# A nanobody against an RNA polymerase alpha C-terminal domain protein

The starting design is a 117-residue nanobody (VHH) for which modelling finds no dependable position on the target, a Sphingobacteriaceae protein containing an RNA polymerase alpha subunit C-terminal domain.

Target sequence, possibly a single domain: MPYAEIILNTPITGLEFSEEFKRKAMQLGFHSLTGLLEHQPSELLKFPGFGYRMLTEYISFMEKEKLGKYIMP

Starting nanobody: QVQLQESGGGLVQPGGSLRLSCAASGSISSSNIMGWYRQAPGKQREPVAISVSERNLEYAEPVKGRFTISRDNAQNKVYLQMNSLKPEDTAVYYCWLFDLRTGRFSWGQGTQVTVSS

Modelled complex:
């Protein structure tokens, strides 16, 4: 599998996110990056508990893994 | 890659106000997430404010009610209005931009804010 496909299919709890991010993602039903990628960043901010810290951690992780262009405008 | 340059920092007394500006070298649009972070000497950088769109704004808890982020896409600028300044707000303030089209960050070079009597 291509490296990107491996990261996209790895459970969020198995990725290098903070424990707070993992807990909130699970509470919202986000188990993988593909679930997050189904939403625009403006839509993500409407979920309860998905604020500045969650969004900046998410987009920072995606840029670090060279997956930032997968995020919908 | 967009280049960013901050301005508007300076020395101000507690309770005072400053407005920071961040000039972008390229067009700013709805495809850009923008924000501010700050870093005091010997401390880790910390978030200040984020703008996902003109209406989707979020602030760090220590600055809520005192700071306002805004954009002027026509002038390719982002602003941070800082009111009721405290000595704890002393830091270098950096603007940043995440370009959703390329998935890449751009960071400014910073502007110093000093809040002291």
């Amino acid at each position: 599998m291509p490296y990107a496909e491996i990261i996209l299919n790895t459970p969020i709890t198995g990725l290098e996110f903070s424990e707070e991010f993992k807990r909130k993602a699970m509470q919202l039903g986000f188990h993988s990056l593909t679930g997050l990628l189904e939403h625009q960043p403006s839509e993500l901010l409407k979920f309860p508990g998905f604020g500045y810290r969650m969004l900046t951690e998410y987009i920072s992780f995606m840029e670090k893994e060279k997956l930032g262009k997968y995020i919908m405008p | 890659q967009v280049q960013l340059q901050e301005s508007g920092g300076g020395l101000v007394q507690p309770g005072g106000s400053l407005r920071l500006s961040c000039a972008a070298s390229g067009s700013i649009s709805s495809s850009n997430i923008m924000g501010w972070y700050r870093q005091a000497p010997g401390k880790q950088r910390e978030p200040v404010a984020i703008s996902v769109s003109e209406r989707n704004l979020e602030y760090a808890e220590p600055v809520k009610g005192r700071f306002t982020i805004s954009r002027d896409n026509a002038q390719n600028k982002v602003y941070l209005q800082m009111n009721s300044l405290k000595p704890e707000d002393t830091a270098v303030y950096y603007c940043w931009l995440f370009d959703l089209r390329t998935g890449r960050f751009s960071w400014g070079q910073g502007t110093q804010v000093t809040v002291s009597s």

All structures and binding outcomes here are computed predictions, with no measurements behind them. Residues are numbered sequentially along each chain, not by an antibody scheme. Every replacement is in the nanobody, and each mutant is made from and compared with the current lead, the best design so far.

## T102Y/R104E

Thr102 and Arg104, both in CDR3, have no assignable contacts in the starting design. T102Y/R104E is worth a look, because it impairs predicted binding. Adding an aromatic ring and reversing a charge leave the nanobody without a settled pose, so no contact explains the decline.

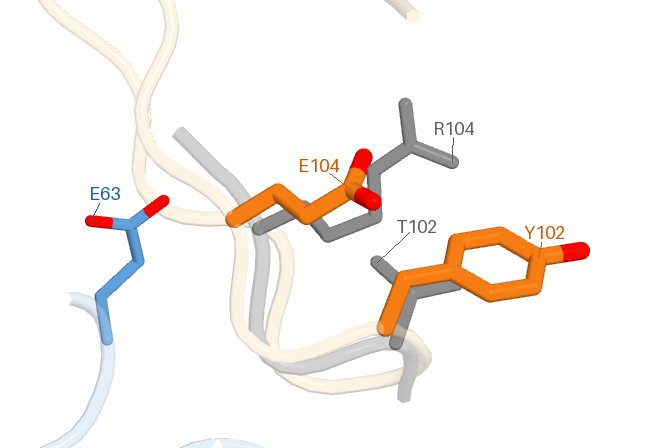
T102Y/R104E with target Glu63; close-ups show old side chains in gray, new ones in orange and target residues in blue. Throughout, dashed lines are the polar contacts of just the one model drawn; only those that persist from model to model count as bonds in the text.

## N56S/F105Y

Asn56 in CDR2 and Phe105 in CDR3 likewise have no known partners. In summary, N56S/F105Y is a predicted setback. The placement remains uncertain, and neither the shorter serine nor the added hydroxyl can be singled out.

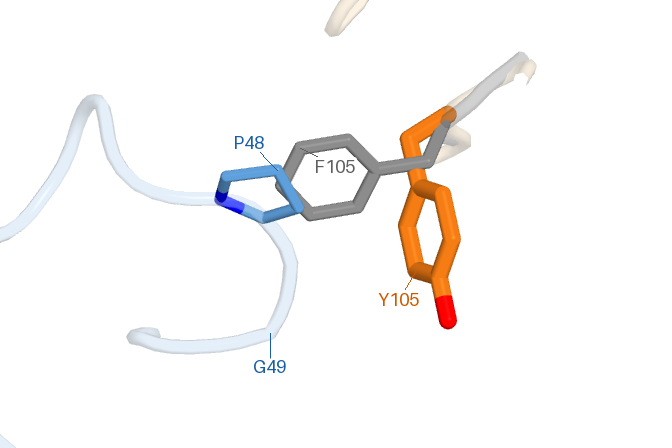
F105Y with target Pro48 and Gly49, the earlier nanobody superposed on the mutant's pose.

## I50M

Ile50 lies in CDR2, with its contacts undefined. Once I50M is introduced, the predicted interaction strengthens greatly. A defined pose emerges, with Met50 against target Leu45, Tyr52 and Leu55. Methionine is unbranched and flexible, and probably reaches into this hydrophobic helical patch more easily than β-branched isoleucine. This mutant becomes the current lead.

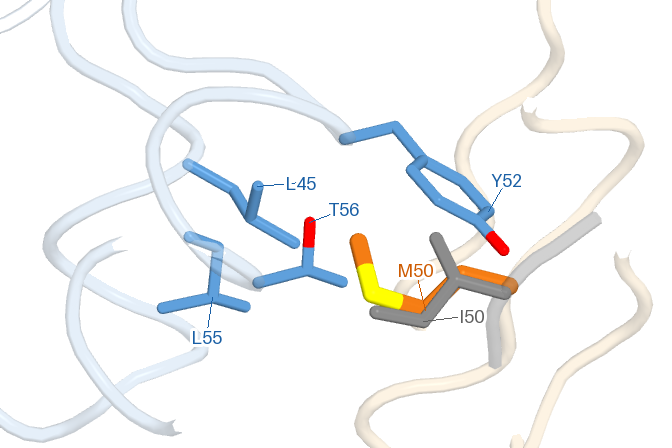
I50M with target Leu45, Tyr52, Leu55 and Thr56.

## I33A/M50I

Ile33 in CDR1 rests on target Pro41, while Met50 occupies the Leu45, Tyr52 and Leu55 patch. Against the current lead, the predicted outcome for I33A/M50I is a heavy loss. The pose is no longer reliable. Undoing the methionine could be enough to explain this, so the cost of trimming Ile33 is unknown.

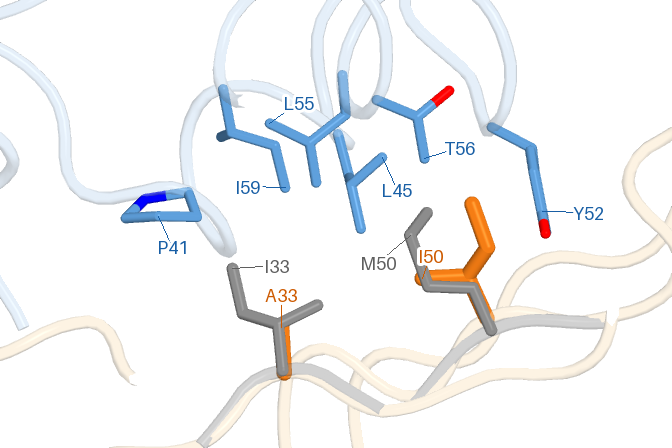
I33A/M50I superposed on the lead's pose, with target Pro41, Leu45, Tyr52 and Leu55.

## S31M/E58M

Ser31 in CDR1 grazes target Pro73, and Glu58 in CDR2 lies against target Leu45. S31M/E58M merits attention because it severely impairs predicted binding. No clear docking position survives. Both replacements exchange a polar side chain for a hydrophobic one, and this mutant cannot separate their effects.

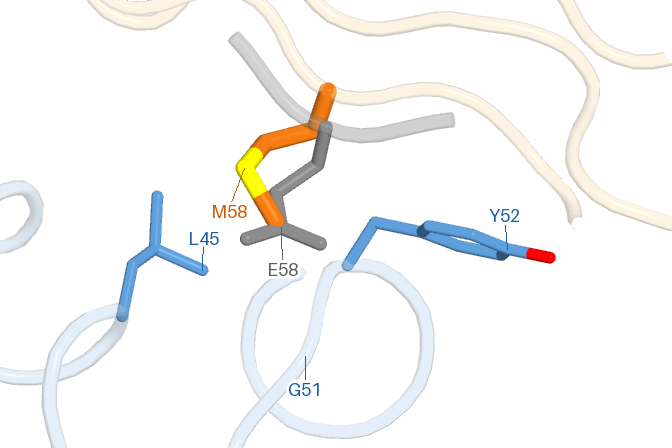
E58M with target Leu45, Gly51 and Tyr52.

## E58D

Here Glu58, the neighbor of target Leu45, is shortened by one methylene. The summary for E58D is a predicted improvement. Asp58 sits against target Gly51 and forms a hydrogen bond with the backbone of target Tyr52. The shorter side chain seems to bring its carboxylate to a polar partner, a better match than leucine. E58D joins I50M in the current lead.

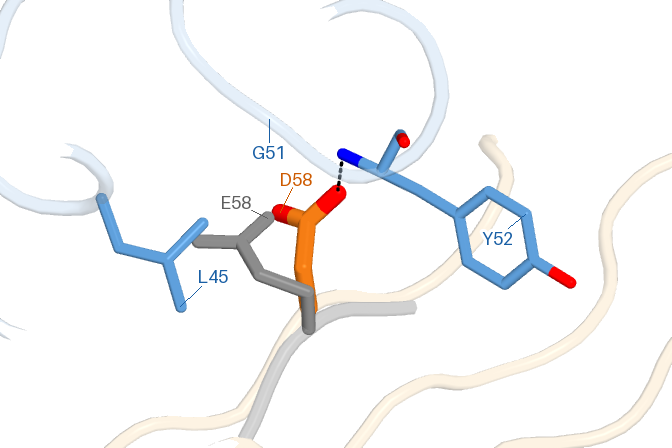
E58D with target Leu45, Gly51 and Tyr52.

## I33L

Ile33, in contact with target Pro41, is exchanged for its isomer. With I33L in place, the modelled interaction weakens sharply. Leu33 holds no consistent contact with the target, and Met50 loses its contact with target Leu45. Because size and hydrophobicity are conserved, the position of the branch probably matters, both locally and for seating nearby residues.

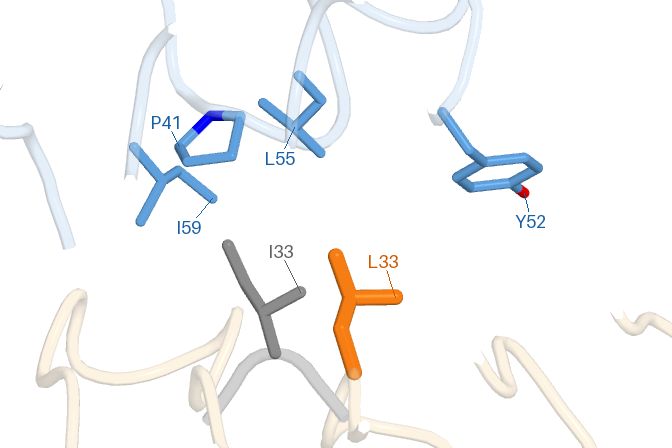
I33L with target Pro41, Tyr52, Leu55 and Ile59.

## S31M/L100Y

Ser31 only brushes target Pro73, while Leu100 in CDR3 meets target Pro41, Ile71 and Pro73. Relative to the current lead, S31M/L100Y yields a predicted gain. Met31 now packs against Pro73, Tyr100 keeps the leucine's partners and adds target Met72, and nanobody Phe98 gains contact with target Gly68.

The larger side chains plausibly cover more of the target's nonpolar C-terminal tail, though the credit cannot be divided. Both are carried forward. Since Met31 is acceptable here, E58M becomes the likelier cause of the S31M/E58M loss.

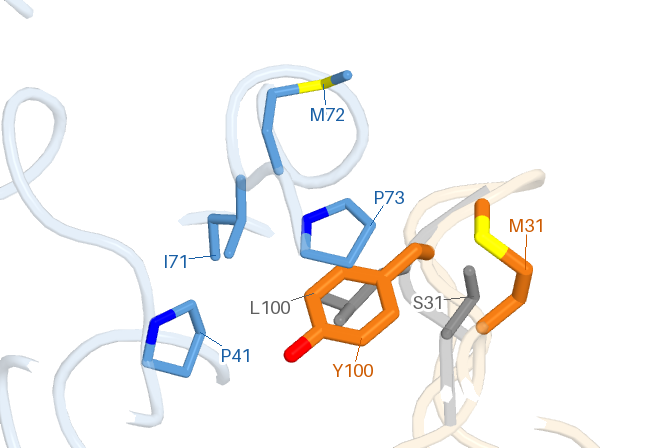
S31M/L100Y with target Pro41, Ile71, Met72 and Pro73.

## G103N

Gly103 in CDR3 lightly touches target Glu63, Gly68 and Lys69. G103N is of interest because it greatly impairs computed binding. The mutant has no trustworthy pose. Glycine may be needed because space is tight, or because the loop requires a backbone conformation that other residues adopt less readily.

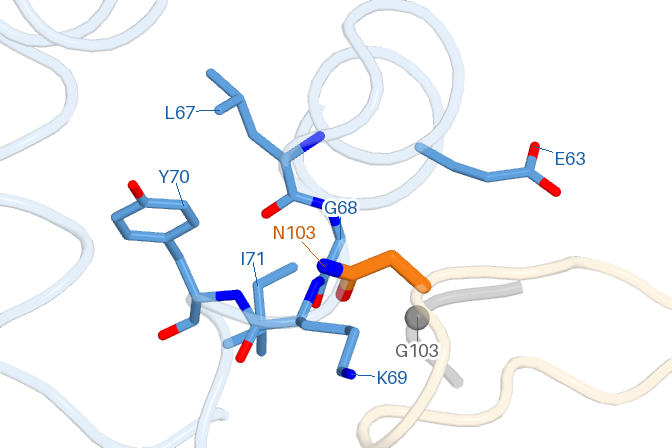
G103N superposed on the lead's pose, with target Glu63, Gly68 and Lys69.

## V52Q/Y100M

The nanobody's Val52, in CDR2, contacts target Pro41, Ser42 and Leu45, and Tyr100 spans target Pro41 and the tail. In summary, V52Q/Y100M is a major predicted setback. The complex loses its defined arrangement. Glutamine brings a polar amide to a largely nonpolar spot and methionine lacks the ring's flat face, so either could be responsible.

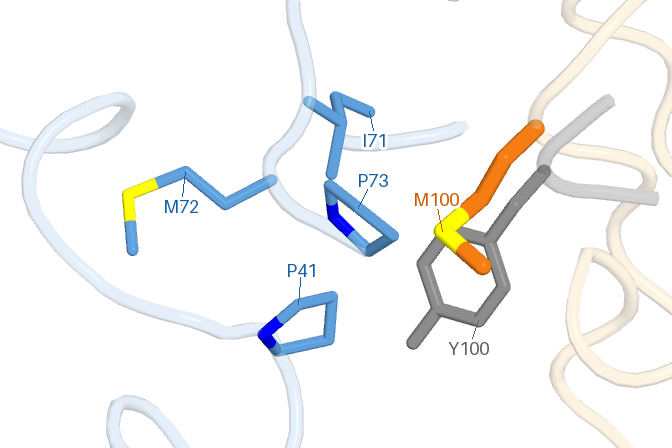
Y100M with target Pro41, Ile71, Met72 and Pro73.

## Y100G/R101S

Tyr100 covers target Pro41, Ile71, Met72 and Pro73, whereas its neighbor Arg101 just reaches target Lys69. Once Y100G/R101S is introduced, the predicted interaction weakens drastically. The nanobody cannot be placed reliably. Removing the well-packed ring is the more obvious explanation, but a contribution from R101S is not excluded.

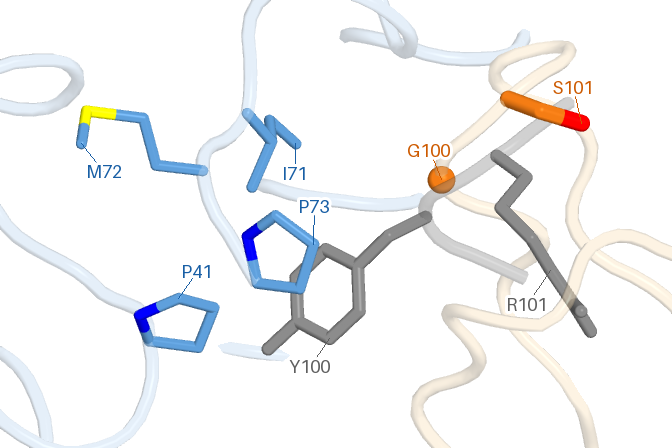
Y100G/R101S with target Pro41, Ile71, Met72 and Pro73.

## M50N/Y100D

Met50 and Tyr100 occupy separate hydrophobic patches, around target Leu45 and the target's tail respectively. Compared with the current lead, the computed outcome for M50N/Y100D is a large loss. No convincing pose remains. Burying an amide or a carboxylate without polar partners is costly, which could apply at either site.

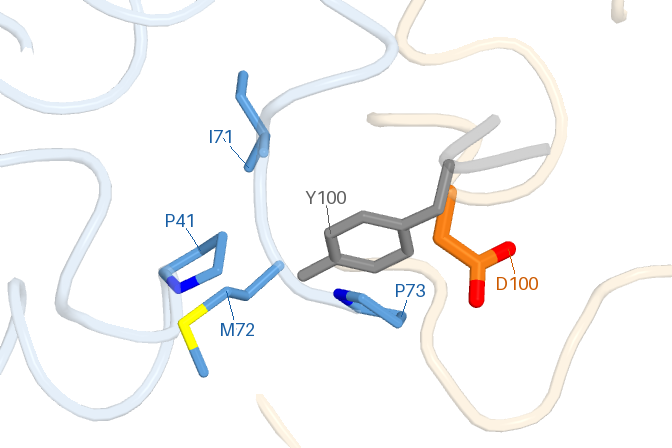
Y100D with target Pro41, Ile71, Met72 and Pro73.

## F105Y

Phe105 lies along target Ile59, Ser60 and Glu63, and its backbone forms a hydrogen bond with Glu63. F105Y deserves a look, because it strongly impairs predicted binding. One added hydroxyl is enough to unsettle the pose. The tip of the ring may have no room for it, or no partner to replace the water it sheds.

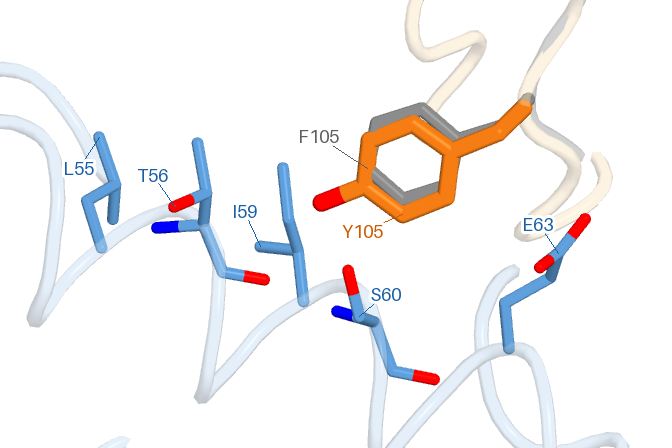
F105Y superposed on the lead's pose, with target Ile59, Ser60 and Glu63.

## M50E

Met50, nestled among target Leu45, Tyr52 and Leu55, is exchanged for a charged residue of similar length. The summary for M50E is a severe predicted setback. The model no longer finds a firm placement. Reach alone appears insufficient, and the side chain probably must also be nonpolar.

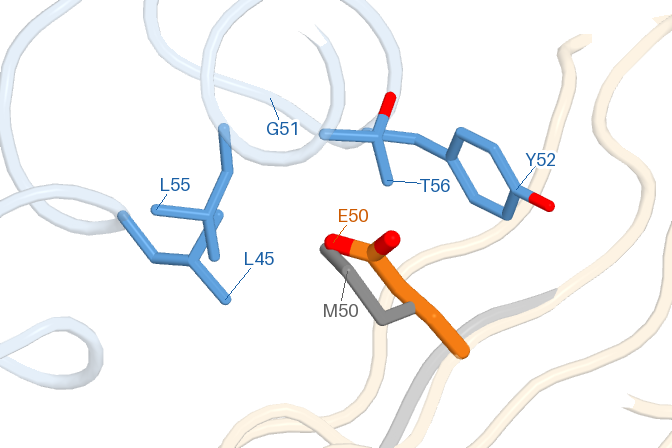
M50E superposed on the lead's pose, with target Leu45, Tyr52 and Leu55.

## M31N/M50I

Met31 leans on target Pro73, and Met50 on target Leu45, Tyr52 and Leu55. With M31N/M50I introduced, the modelled interaction weakens greatly. Asn31 still contacts Pro73, but Ile50 retains only Tyr52, and nanobody Asp58 loses its packing against target Gly51. These changes point toward position 50, consistent with the effect of I50M alone, although M31N may contribute.

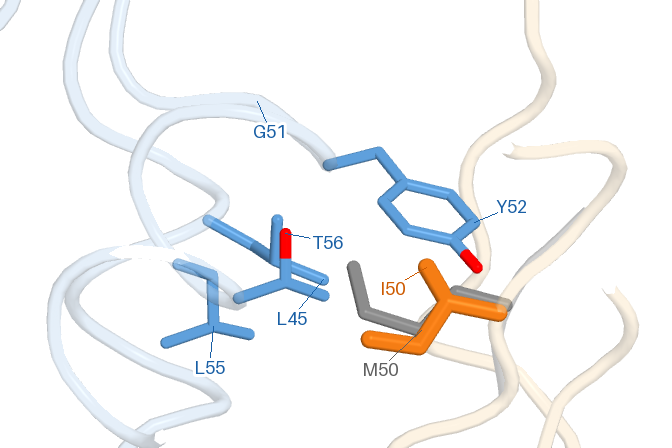
M50I with target Leu45, Gly51, Tyr52 and Leu55.

## D58F

Asp58 sits against target Gly51 and is hydrogen-bonded to the backbone of target Tyr52. Set against the current lead, D58F gives a steep predicted loss. The pose becomes indeterminate. A phenylalanine side chain cannot supply that hydrogen bond and may be too bulky for the site.

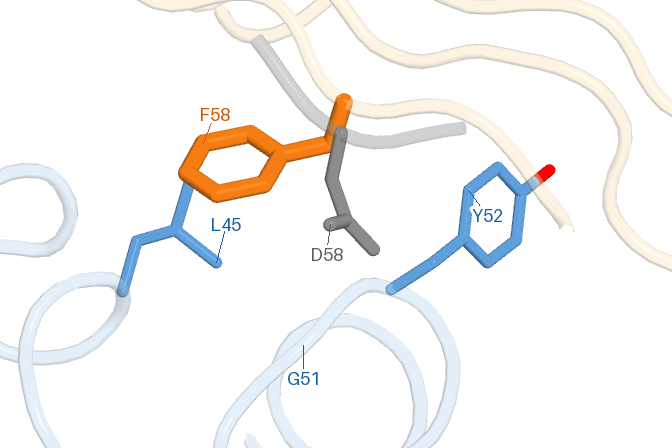
D58F superposed on the lead's pose, with target Leu45, Gly51 and Tyr52.

## D58Y

The same aspartate, beside target Gly51 and Tyr52, now becomes an aromatic residue with a hydroxyl. D58Y is worth examining because it markedly impairs predicted binding. Tyr58 does pack against target Leu45 and Tyr52, and its own backbone forms a hydrogen bond with Tyr52.

Elsewhere, however, the backbone of framework Trp36 loses its hydrogen bond to target Tyr52, nanobody Val52 loses target Leu45, and nanobody Asn56 loses target Ser42. The ring apparently makes its contacts by displacing others, so a local gain can cost the interface as a whole.

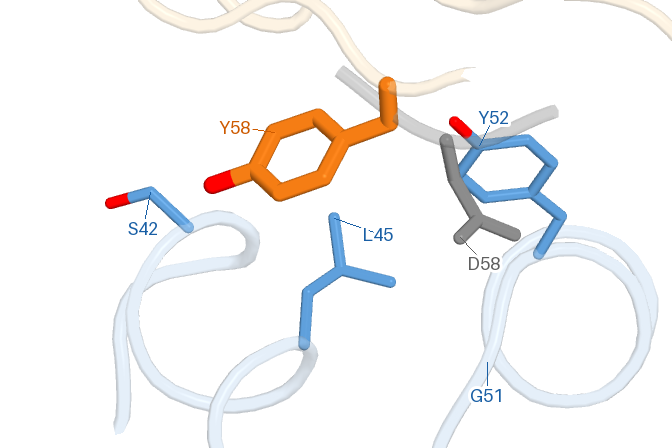
D58Y with target Ser42, Leu45, Gly51 and Tyr52.

## G103W

Gly103, skimming target Glu63, Gly68 and Lys69, is exchanged for the largest side chain. In summary, G103W is a substantial predicted setback. No dependable pose results. As with asparagine, crowding or loop strain could be the cause, and the extra hydrophobic surface does not compensate.

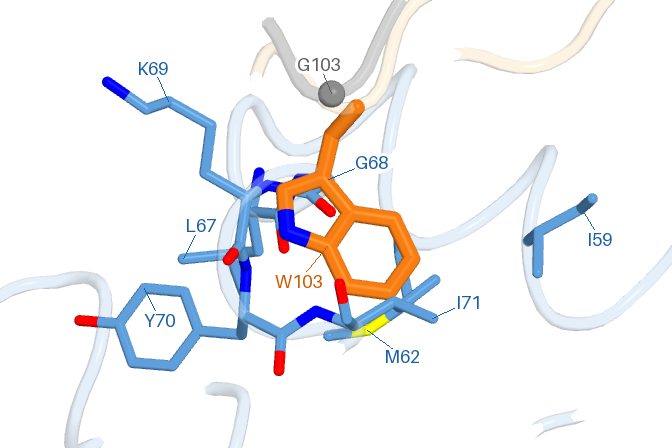
G103W superposed on the lead's pose, with target Ile59, Met62, Gly68 and Lys69.

## G103D

An acidic residue now replaces Gly103, at its glancing contact with target Glu63, Gly68 and Lys69. Once G103D is introduced, the predicted interaction weakens sharply. The placement is again uncertain, despite the nearby lysine. Amide, aromatic and acidic side chains all fare badly, suggesting that the absence of a side chain is what counts.

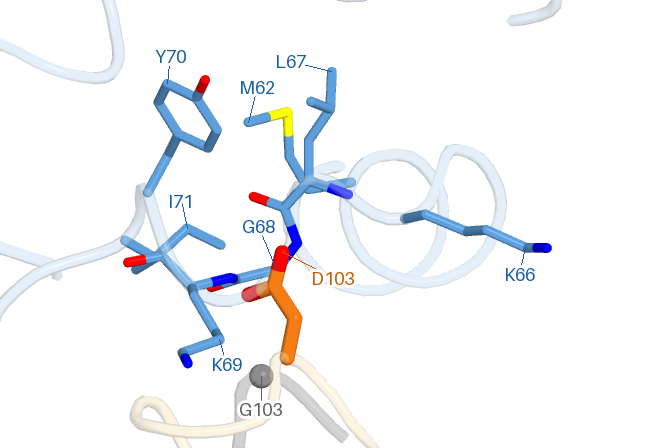
G103D superposed on the lead's pose, with target Lys66, Gly68 and Lys69.

## The resulting design

The best design is S31M/I50M/E58D/L100Y. It is predicted to bind far better than the starting nanobody and has a confidently modelled interface.

Final sequence: QVQLQESGGGLVQPGGSLRLSCAASGSISSMNIMGWYRQAPGKQREPVAMSVSERNLDYAEPVKGRFTISRDNAQNKVYLQMNSLKPEDTAVYYCWLFDYRTGRFSWGQGTQVTVSS

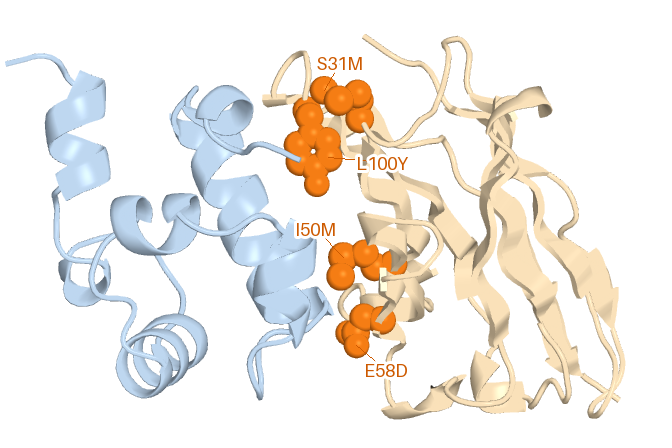
The final complex, with the target in pale blue, the nanobody in pale orange and side chains that differ from the start as orange spheres.

## What this target wants from a binder

The predictions favor closely fitted nonpolar side chains on three patches. Around target Pro41, Leu45, Tyr52 and Leu55, they favor flexible methionine at nanobody position 50, supported by Ile33 and Val52. On the tail, from Ile71 to Pro73, they favor Tyr100 and Met31, whose benefit is seen only as a pair. Along the helix bearing Ile59, Ser60 and Glu63, they favor phenylalanine at 105, with Phe98 alongside and glycine at 103.

Polar contacts complete the modelled interface. A short acidic side chain is favored at position 58, where it bonds to the backbone of target Tyr52. That tyrosine also forms hydrogen bonds with nanobody Trp96 and the Trp36 backbone, and packs against framework Pro47. Nanobody Arg104 makes a salt bridge with target Glu63. These last four nanobody residues are not tested individually.

The predictions argue against charge or β-branching at 50, aromatic bulk at 58, a side chain at 103 and, from paired replacements only, small or charged residues at 100. Even the conservative I33L and F105Y are strongly disfavored, so exact shape appears to matter as much as chemical class.